# Substitutions in a minibinder for a RES domain-containing protein

The target was a RES domain-containing protein.

Target sequence: MFLYRIVKKKFATNVEQVFDGEGARRYGGRWNSAGNRCVYLATSESLAILEVLVHLNDTELLNDYDLYRIDIDETSIIELDQSYLPDDWQEDPAPSSTALIGDEWLESEMSLCLKIPSTIVPREFNCLLNLQHAAFNLEELEVVKLAFNPDHRLSR

Starting binder sequence: MARIIRFRRPGSRRSFFFLADYKPRGSSRRRRRNVEYEPSSDGEDEVDAFAARLLAYLESLEEDQ

Folding the sequences together gives this model.
């Protein structure tokens, strides 16, 4: 299945940098504590754009970003049962409860990818990619840089 | 729900439960905070029953703290 990543051009000088997990390691995310390396991916291009747009400041434009696609075997993706999610999973700022779930998934290495619900579009999904999982091999990963010319009205 | 989290593989009966609130006691830091469960059928009733038993067990451990 195709998964998508939008990243600032200045942090995307090569494929290794796009998939190095440095942002997640340095700052953490909703589904990982700081210190853990993983990569956040969207299940569609439109969701990837929305996930970036909600964090753009007044001086940033989508034209400063590049779009990448990877192809992941669906058997490498584990899912969360949403009926077991903590009640606060959608809170802003992100709660520790969701970070603990991602941290356990990372440490256990139970799968290459974890499918997680989006707080931006709650019936849609993002994925985490565990860079420390034995199945992760960037050289064997089909990475494609897509043409990305977003409509200027999306980020003024 | 805050006490256990369920991961599941598409096309598999197997569930992986993370014990989110479980704190190992004494030198038991190596006690697993996760449990794999595979029901004998495709029905979710068996999984729900297992989850209920797992929660009851965890509650009994907390009363000993």
């Amino acid at each position: 299945m195709f998964l998508y990543r939008i990243v600032k051009k200045k942090f995307a000088t090569n494929v290794e940098q796009v998939f190095d997990g440095e942002g997640a390691r340095r700052y953490g995310g909703r589904w990982n504590s700081a210190g853990n390396r993983c990569v956040y991916l969207a299940t569609s291009e439109s969701l990837a754009i929305l996930e970036v747009l909600v964090h753009l400041n007044d001086t940033e434009l989508l034209n400063d970003y590049d779009l990448y696609r990877i192809d992941i075997d669906e058997t490498s993706i584990i899912e969360l049962d949403q009926s077991y999610l903590p009640d606060d999973w959608q809170e802003d700022p992100a709660p520790s409860s969701t970070a603990l779930i991602g941290d356990e998934w990372l440490e256990s290495e139970m799968s290459l990818c974890l499918k997680i619900p989006s707080t931006i579009v709650p019936r849609e999904f993002n994925c985490l990619l565990n860079l420390q999982h034995a199945a992760f091999n960037l050289e064997e990963l089909e990475v494609v840089k897509l043409a990305f010319n977003p409509d200027h009205r999306l980020s003024r | 729900m805050a006490r256990i989290i369920r991961f599941r593989r598409p096309g598999s009966r197997r569930s992986f439960f993370f014990l989110a609130d479980y704190k190992p006691r004494g030198s038991s830091r190596r006690r697993r905070r996760n449990v794999e469960y595979e029901p004998s059928s495709d029905g979710e009733d068996e999984v729900d029953a297992f989850a209920a038993r797992l929660l009851a067990y965890l509650e009994s451990l907390e009363e000993d703290q």

All structures and binding changes described here were computed predictions, not experimental observations.

## F16Y + D21T + K23R + P39I

Binder F16, on the second strand, lay against target M110, while D21 on that strand and loop residues K23 and P39 had no steady target contact. Predicted affinity decreased sharply, so the starting sequence remained the working design. No reliable binding arrangement emerged to show which substitution was responsible.

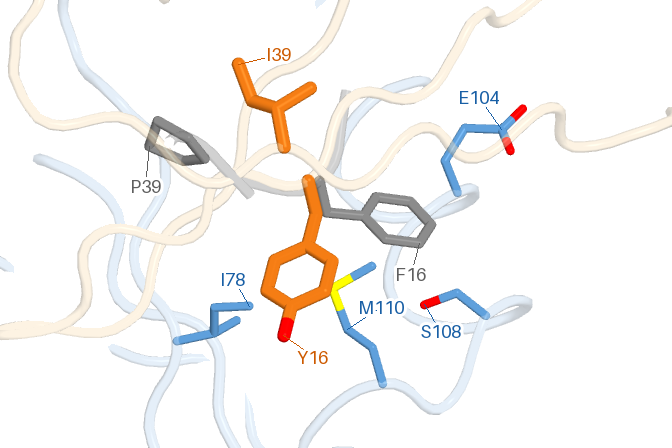
F16Y and P39I, with old side chains in gray, new ones in orange and target I78, E104, S108 and M110 in blue. Here and below, any dashes link polar atoms that lie close in one sampled model; the text counts only contacts that most of the models share.

## R6P + R8A + F18Y + R33A

On the binder's first strand, R6 and R8 formed backbone hydrogen bonds with target D81 and E79, respectively. Binder F18 touched target I101 and E104, and binder R33 grazed the latter. The variant ranked far lower and could not be placed confidently. Proline lacks a backbone amide hydrogen and may have disrupted the strand pairing.

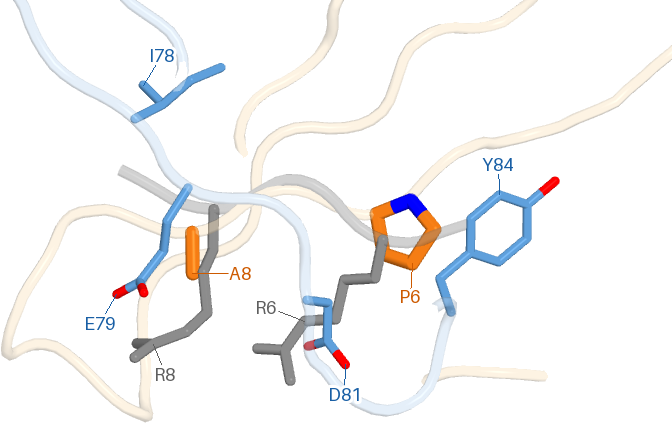
R6P and R8A with target I78, E79, D81 and Y84.

## I4V + F18Y + R33V + A51L

Binder I4, on the first strand, and A51, on the helix, both contacted target Y84. Binder F18 met target I101 and E104, with R33 at the fringe. The combination was expected to hurt and was dropped. The new Y18 touched target E104, S108 and M110 but not I101. Binder V4 still met target Y84, but L51 only brushed it and F17 lost it, suggesting poorer hydrophobic packing.

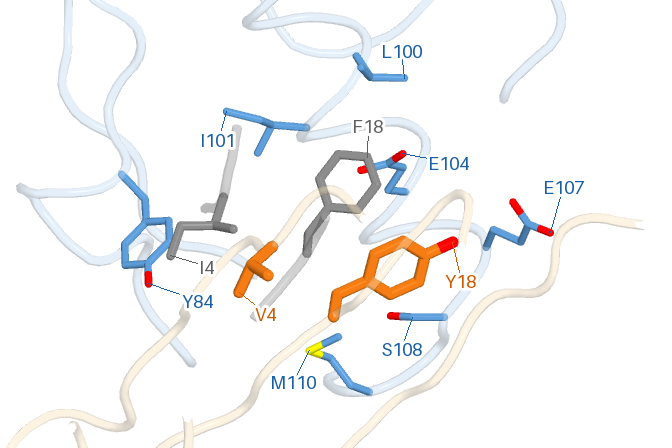
F18Y and I4V with target residues including Y84, I101, E104, S108 and M110.

## F7Y + V47A

Binder F7, on the first strand, sat among target I78, L80, I101, W105, M110 and L114. Binder V47, on the helix, had no regular partner. Predicted affinity fell steeply, leaving no dependable model of the complex. A tyrosine hydroxyl may be costly to bury in such nonpolar surroundings.

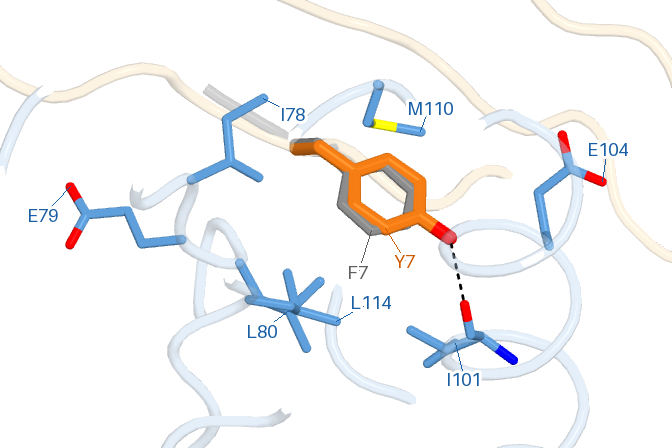
F7Y with target residues including I78, L80, I101, M110 and L114.

## R8L + F17S

Binder R8 paired with the backbone of target E79, and F17, on the second strand, leaned on target Y84. These substitutions were predicted to destabilize the complex greatly, and its geometry became uncertain. Losing either a positive charge near acidic target residues or an aromatic contact could have contributed.

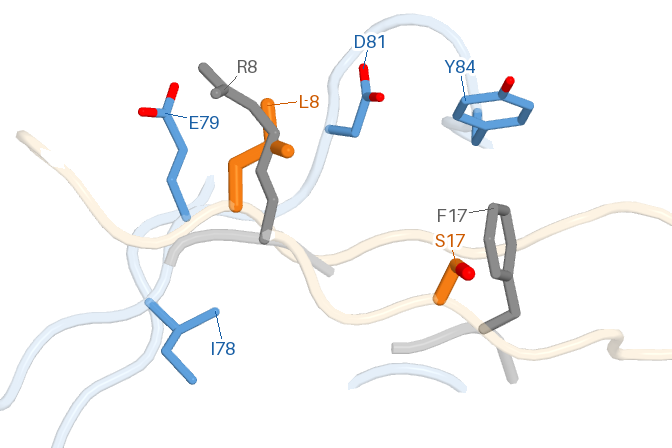
R8L and F17S with target I78, E79, D81 and Y84.

## R6K + R8E

Besides its backbone pairing, binder R6 made a salt bridge to target D81 and touched Y84, while binder R8 paired with target E79. This variant ranked far below the working design. Its contacts were unresolved, but glutamate at position 8 would plausibly repel target E79 and D81.

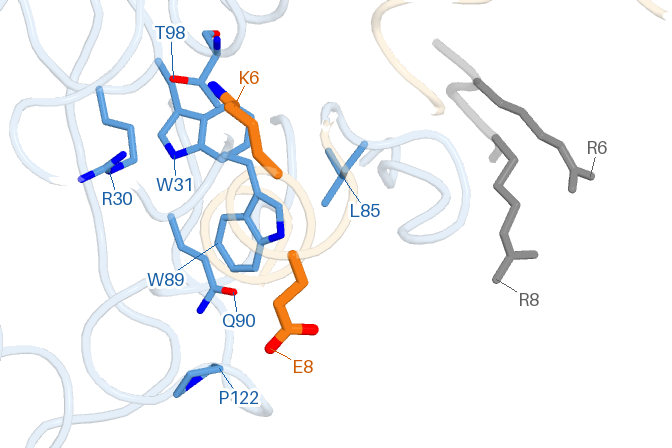
R6K and R8E overlaid on the earlier design's pose, with target R30, W31, L85, W89, Q90, T98 and P122 drawn.

## R8E + F16N + D48E + A51I

Binder R8 and F16 contacted target E79 and M110, respectively. From the binder's helix, A51 touched target Y84 and D48 skimmed it. A large decrease in predicted affinity followed, without a credible placement. Charge repulsion and lost hydrophobic contact were both possible causes.

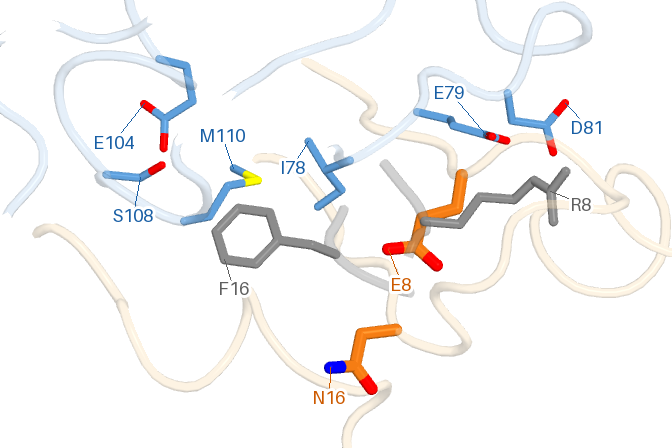
R8E and F16N overlaid on the earlier design's pose, with target I78, E79, D81, E104, S108 and M110.

## F7L + F17I

Binder F7 occupied the hydrophobic patch around target I78 and L114, and binder F17 met target Y84. Replacing both rings was expected to hurt badly, and the binding mode was unclear. Leucine and isoleucine are also nonpolar, so size or shape probably mattered at one or both sites.

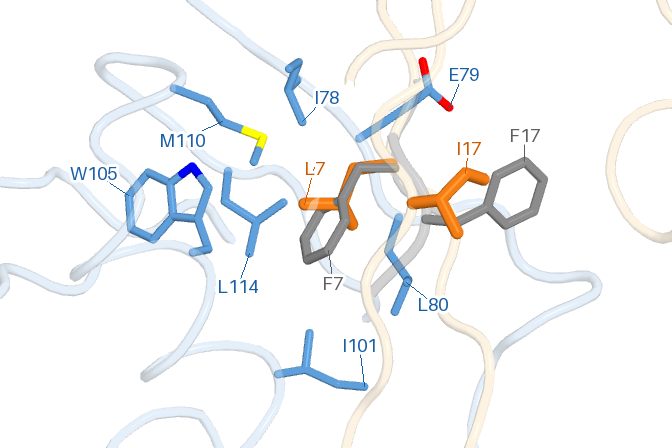
F7L and F17I with target residues including I78, L80, I101, W105, M110 and L114.

## I5R + P10R + S12R + R31K

Binder I5, on the first strand, touched target I101, and loop residue P10 touched target E79. Binder S12 and R31 had no consistent contacts. The variant ranked much lower, with no trustworthy structure. Arginine at position 5 may have put a charge against a nonpolar surface.

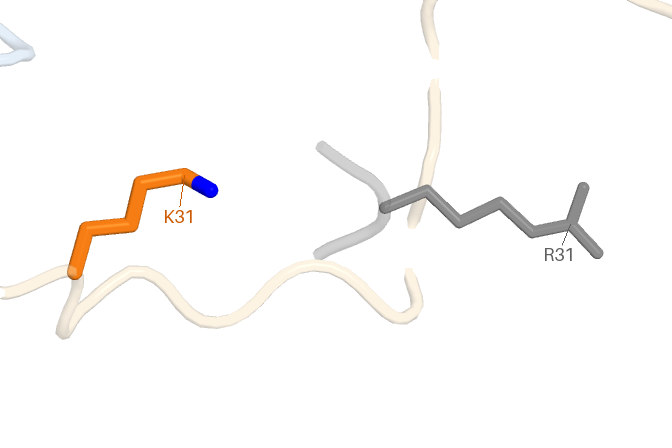
R31K overlaid on the earlier design's pose, with no target residue close enough to draw.

## M1Y + F7Y

The binder's terminal M1 made no lasting contact, whereas F7 sat in the target's hydrophobic patch. Predicted affinity decreased greatly, and no clear arrangement was found. F7Y had now fared poorly with different companions, which pointed to its hydroxyl without isolating it.

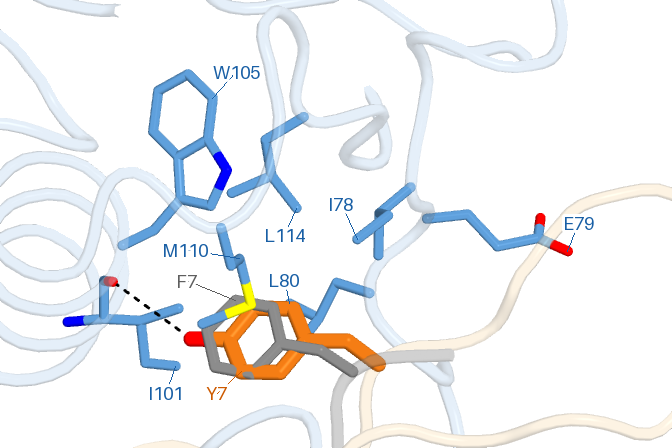
F7Y with target residues including I78, L80, I101, W105, M110 and L114.

## F16Y + D21S

On the binder's second strand, F16 rested against target M110, and D21 had no steady partner. The pair was predicted to stabilize the complex and entered the working design. Y16 kept the M110 contact and also touched and hydrogen-bonded to target E104, so this hydroxyl had a polar partner. Removing binder D21's charge may also have suited the acidic target surface. F16Y had appeared earlier in a poorly ranked variant, so its companions evidently mattered.

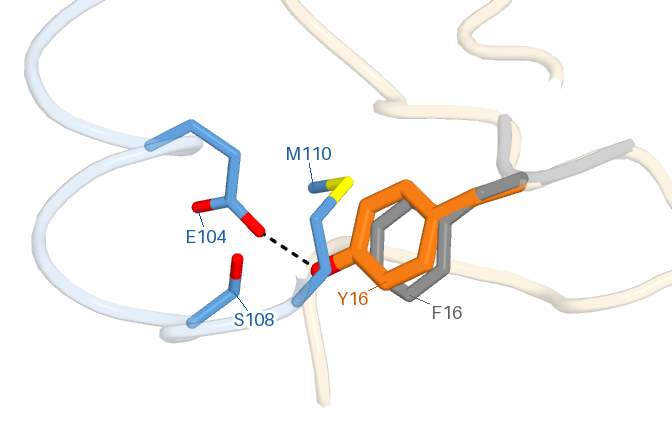
F16Y with target E104, S108 and M110.

## R6T + F7L + R8H + D48I

Binder R6, F7 and R8 engaged target D81, the hydrophobic patch and E79, respectively, while binder D48 lightly touched target Y84. Against the updated working design, the variant ranked far lower and had no convincing placement. Losing both arginines and the ring probably stripped the first strand of charge attraction and packing together.

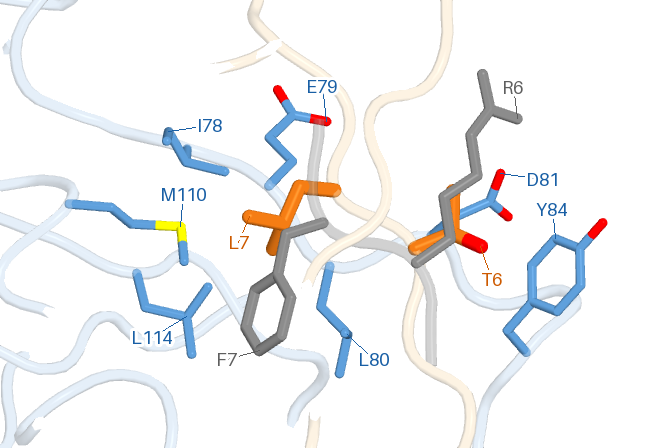
F7L and R6T with target I78, E79, L80, D81, Y84, M110 and L114.

## P10L + R13P + R32L + P39A

Binder P10 touched target E79. Binder R13 and P39, in loops, and R32, on the third strand, had no stable contacts. Predicted affinity increased, and all four substitutions joined the working design.

The binder shifted on the target. L10 lay against target E74 and I77 and formed a backbone hydrogen bond with I77, while L32 met target E104, E107 and S108. Binder R3 gained contact with target L100 and a salt bridge to E104, and binder R6 gained a hydrogen bond to target S83. In exchange, F7 lost target I101 and W105, and R9 lost its hydrogen bond to the backbone of target M110. Replacing proline may have extended the strand pairing while L32 broadened the interface, although neither substitution was tested alone.

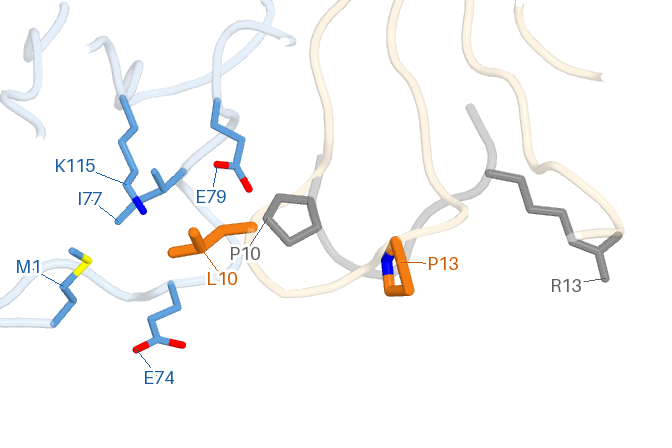
P10L and R13P with target M1, E74, I77, E79 and K115.

## R8K + L10Q

Binder R8 paired with target E79 and touched D81, while binder L10 met target E74 and I77. Predicted affinity was essentially unchanged, and the substitutions were not adopted. Both positions kept their backbone hydrogen bonds. Q10 preserved leucine's packing and added a hydrogen bond to target K115, but K8 lost target D81 and binder N34 lost target M110. The gains and losses may have balanced.

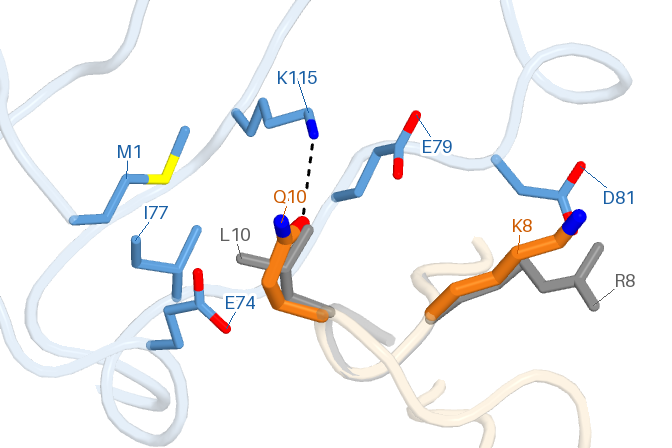
L10Q and R8K with target M1, E74, I77, E79, D81 and K115.

## F7V + E44L

Binder F7 now contacted target I78, E79, L80, M110 and L114, and E44, on the binder's helix, lay near the like-charged target D81. The variant ranked lower and was set aside. L44 made no steady contact, and V7 no longer reached target M110 or L114. The lost packing probably outweighed any relief of repulsion.

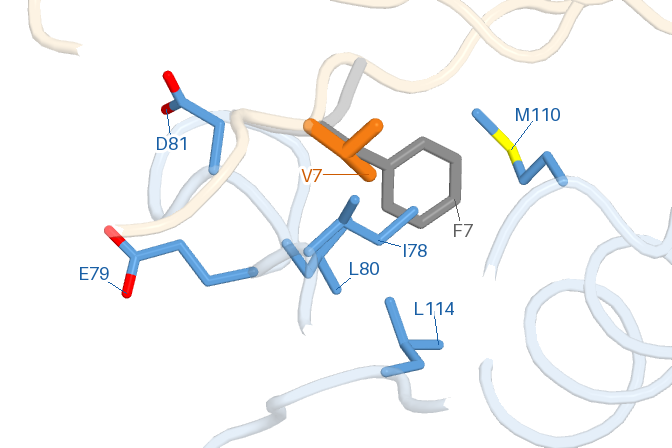
F7V with target I78, E79, L80, D81, M110 and L114.

## R6W + R8N

Binder R6 engaged target D81, S83 and Y84, and binder R8 engaged target E79 and D81. The substitutions were predicted to destabilize the complex severely. Backbone pairing survived, and W6 still touched target D81 and Y84. However, the salt bridge to D81, the hydrogen bond to S83 and position 8's contact with D81 disappeared, suggesting that the arginine side chains contributed beyond the strand pairing.

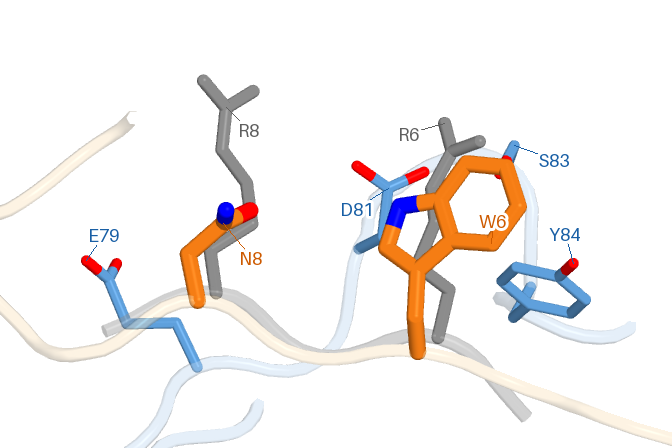
R6W and R8N with target E79, D81, S83 and Y84.

## R9I + L19H

Binder R9 only brushed target T75, I77 and E79, while L19, on the second strand, lay against target E104 and S108. Predicted affinity dropped sharply, and no reliable complex emerged. Histidine may have fitted poorly against the target helix, but the contacts did not settle the cause.

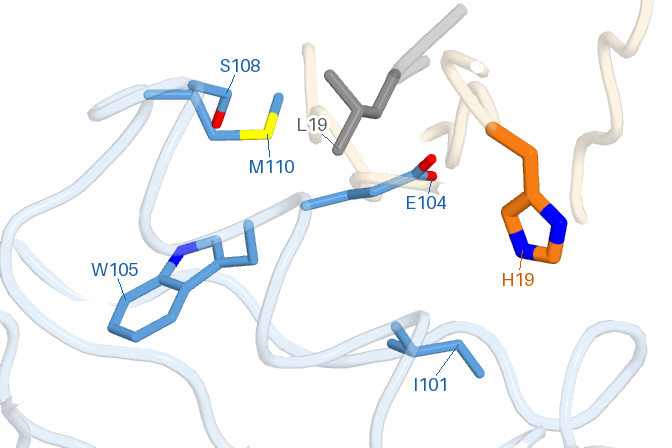
L19H overlaid on the earlier design's pose, with target I101, E104, W105, S108 and M110.

## I4V + F7V + R8T + F18G

Binder I4 touched target Y84, F7 occupied the hydrophobic patch, and R8 met target E79 and D81. Binder F18 by now only grazed target Y84 and M110. This set was expected to hurt greatly, and its placement was uncertain. Smaller side chains probably reduced packing, and glycine may have loosened the binder's sheet.

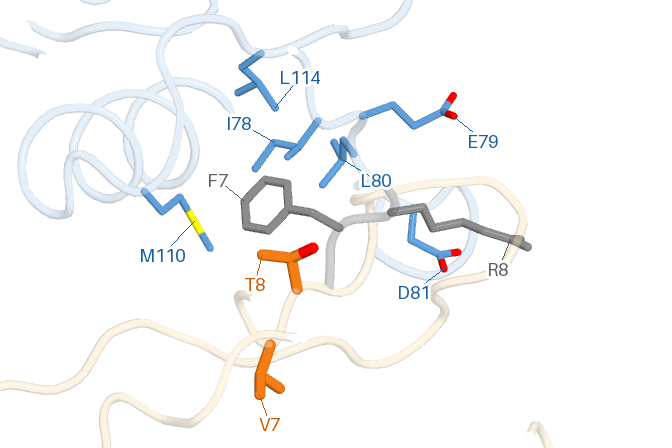
F7V and R8T overlaid on the earlier design's pose, with target I78, E79, L80, D81, M110 and L114.

## R3K + R6E + R8K + F18R

Binder R3 and R6 formed salt bridges with target E104 and D81, respectively. Binder R8 paired with target E79, and F18 made only glancing contacts. The variant ranked far lower, without a well-defined binding mode. Because R8K had been tolerated alongside L10Q, suspicion fell on the other substitutions, especially the charge reversal facing target D81.

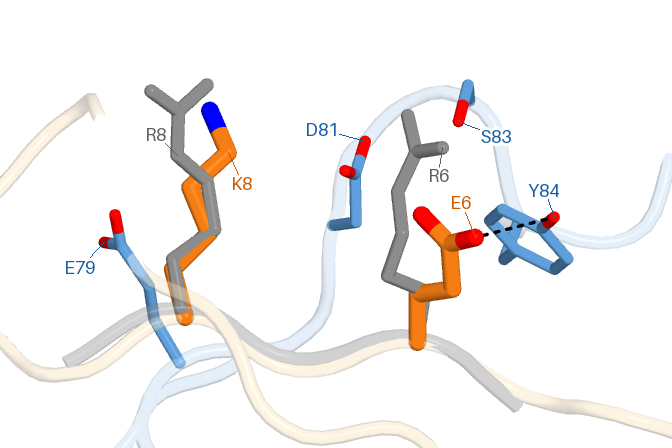
R6E and R8K with target E79, D81, S83 and Y84.

## The resulting design

The best design carried P10L + R13P + F16Y + D21S + R32L + P39A and ranked far higher than the start. In its confidently modelled interface, binder S21 hydrogen-bonded to target E104, while Y16 was no longer among the steady contacts.

Final binder sequence: MARIIRFRRLGSPRSYFFLASYKPRGSSRRRLRNVEYEASSDGEDEVDAFAARLLAYLESLEEDQ

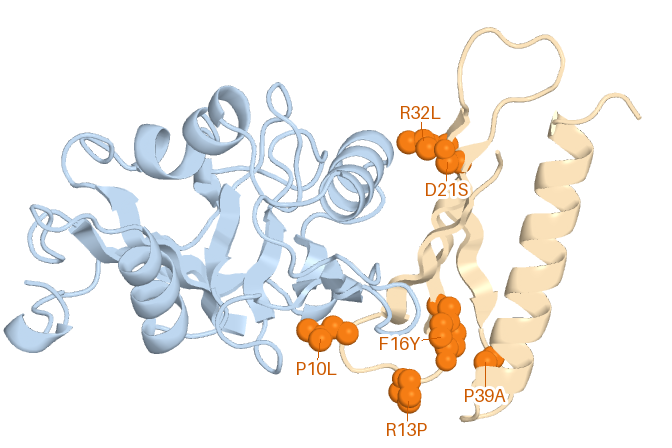
The whole final complex, with the target in pale blue, the binder in pale orange and side chains that differ from the start as orange spheres.

## What this target wants from a binder

The predictions favored a binder that paired its backbone with target D81, E79 and I77 through positions 6, 8 and 10. They favored arginine at 6 for target D81 and S83, phenylalanine at 7 for the hydrophobic patch, and a positive side chain at 8. Leucine and glutamine, which have the backbone amide hydrogen that proline lacks, were both accommodated at 10.

Around this core, the preferred design placed nonpolar I4, I5 and F17 against target Y84, I101, and I78 with M110, respectively. It covered the target helix around E104 and S108 with leucines at 19 and 32, and gave E104 polar partners in binder R3 and S21.

The predictions argued against a smaller or hydroxyl-bearing side chain at binder position 7, proline within the pairing strand, and acidic or neutral replacements at 6 and 8. Every variant combined substitutions, so these preferences for individual positions remain inferences.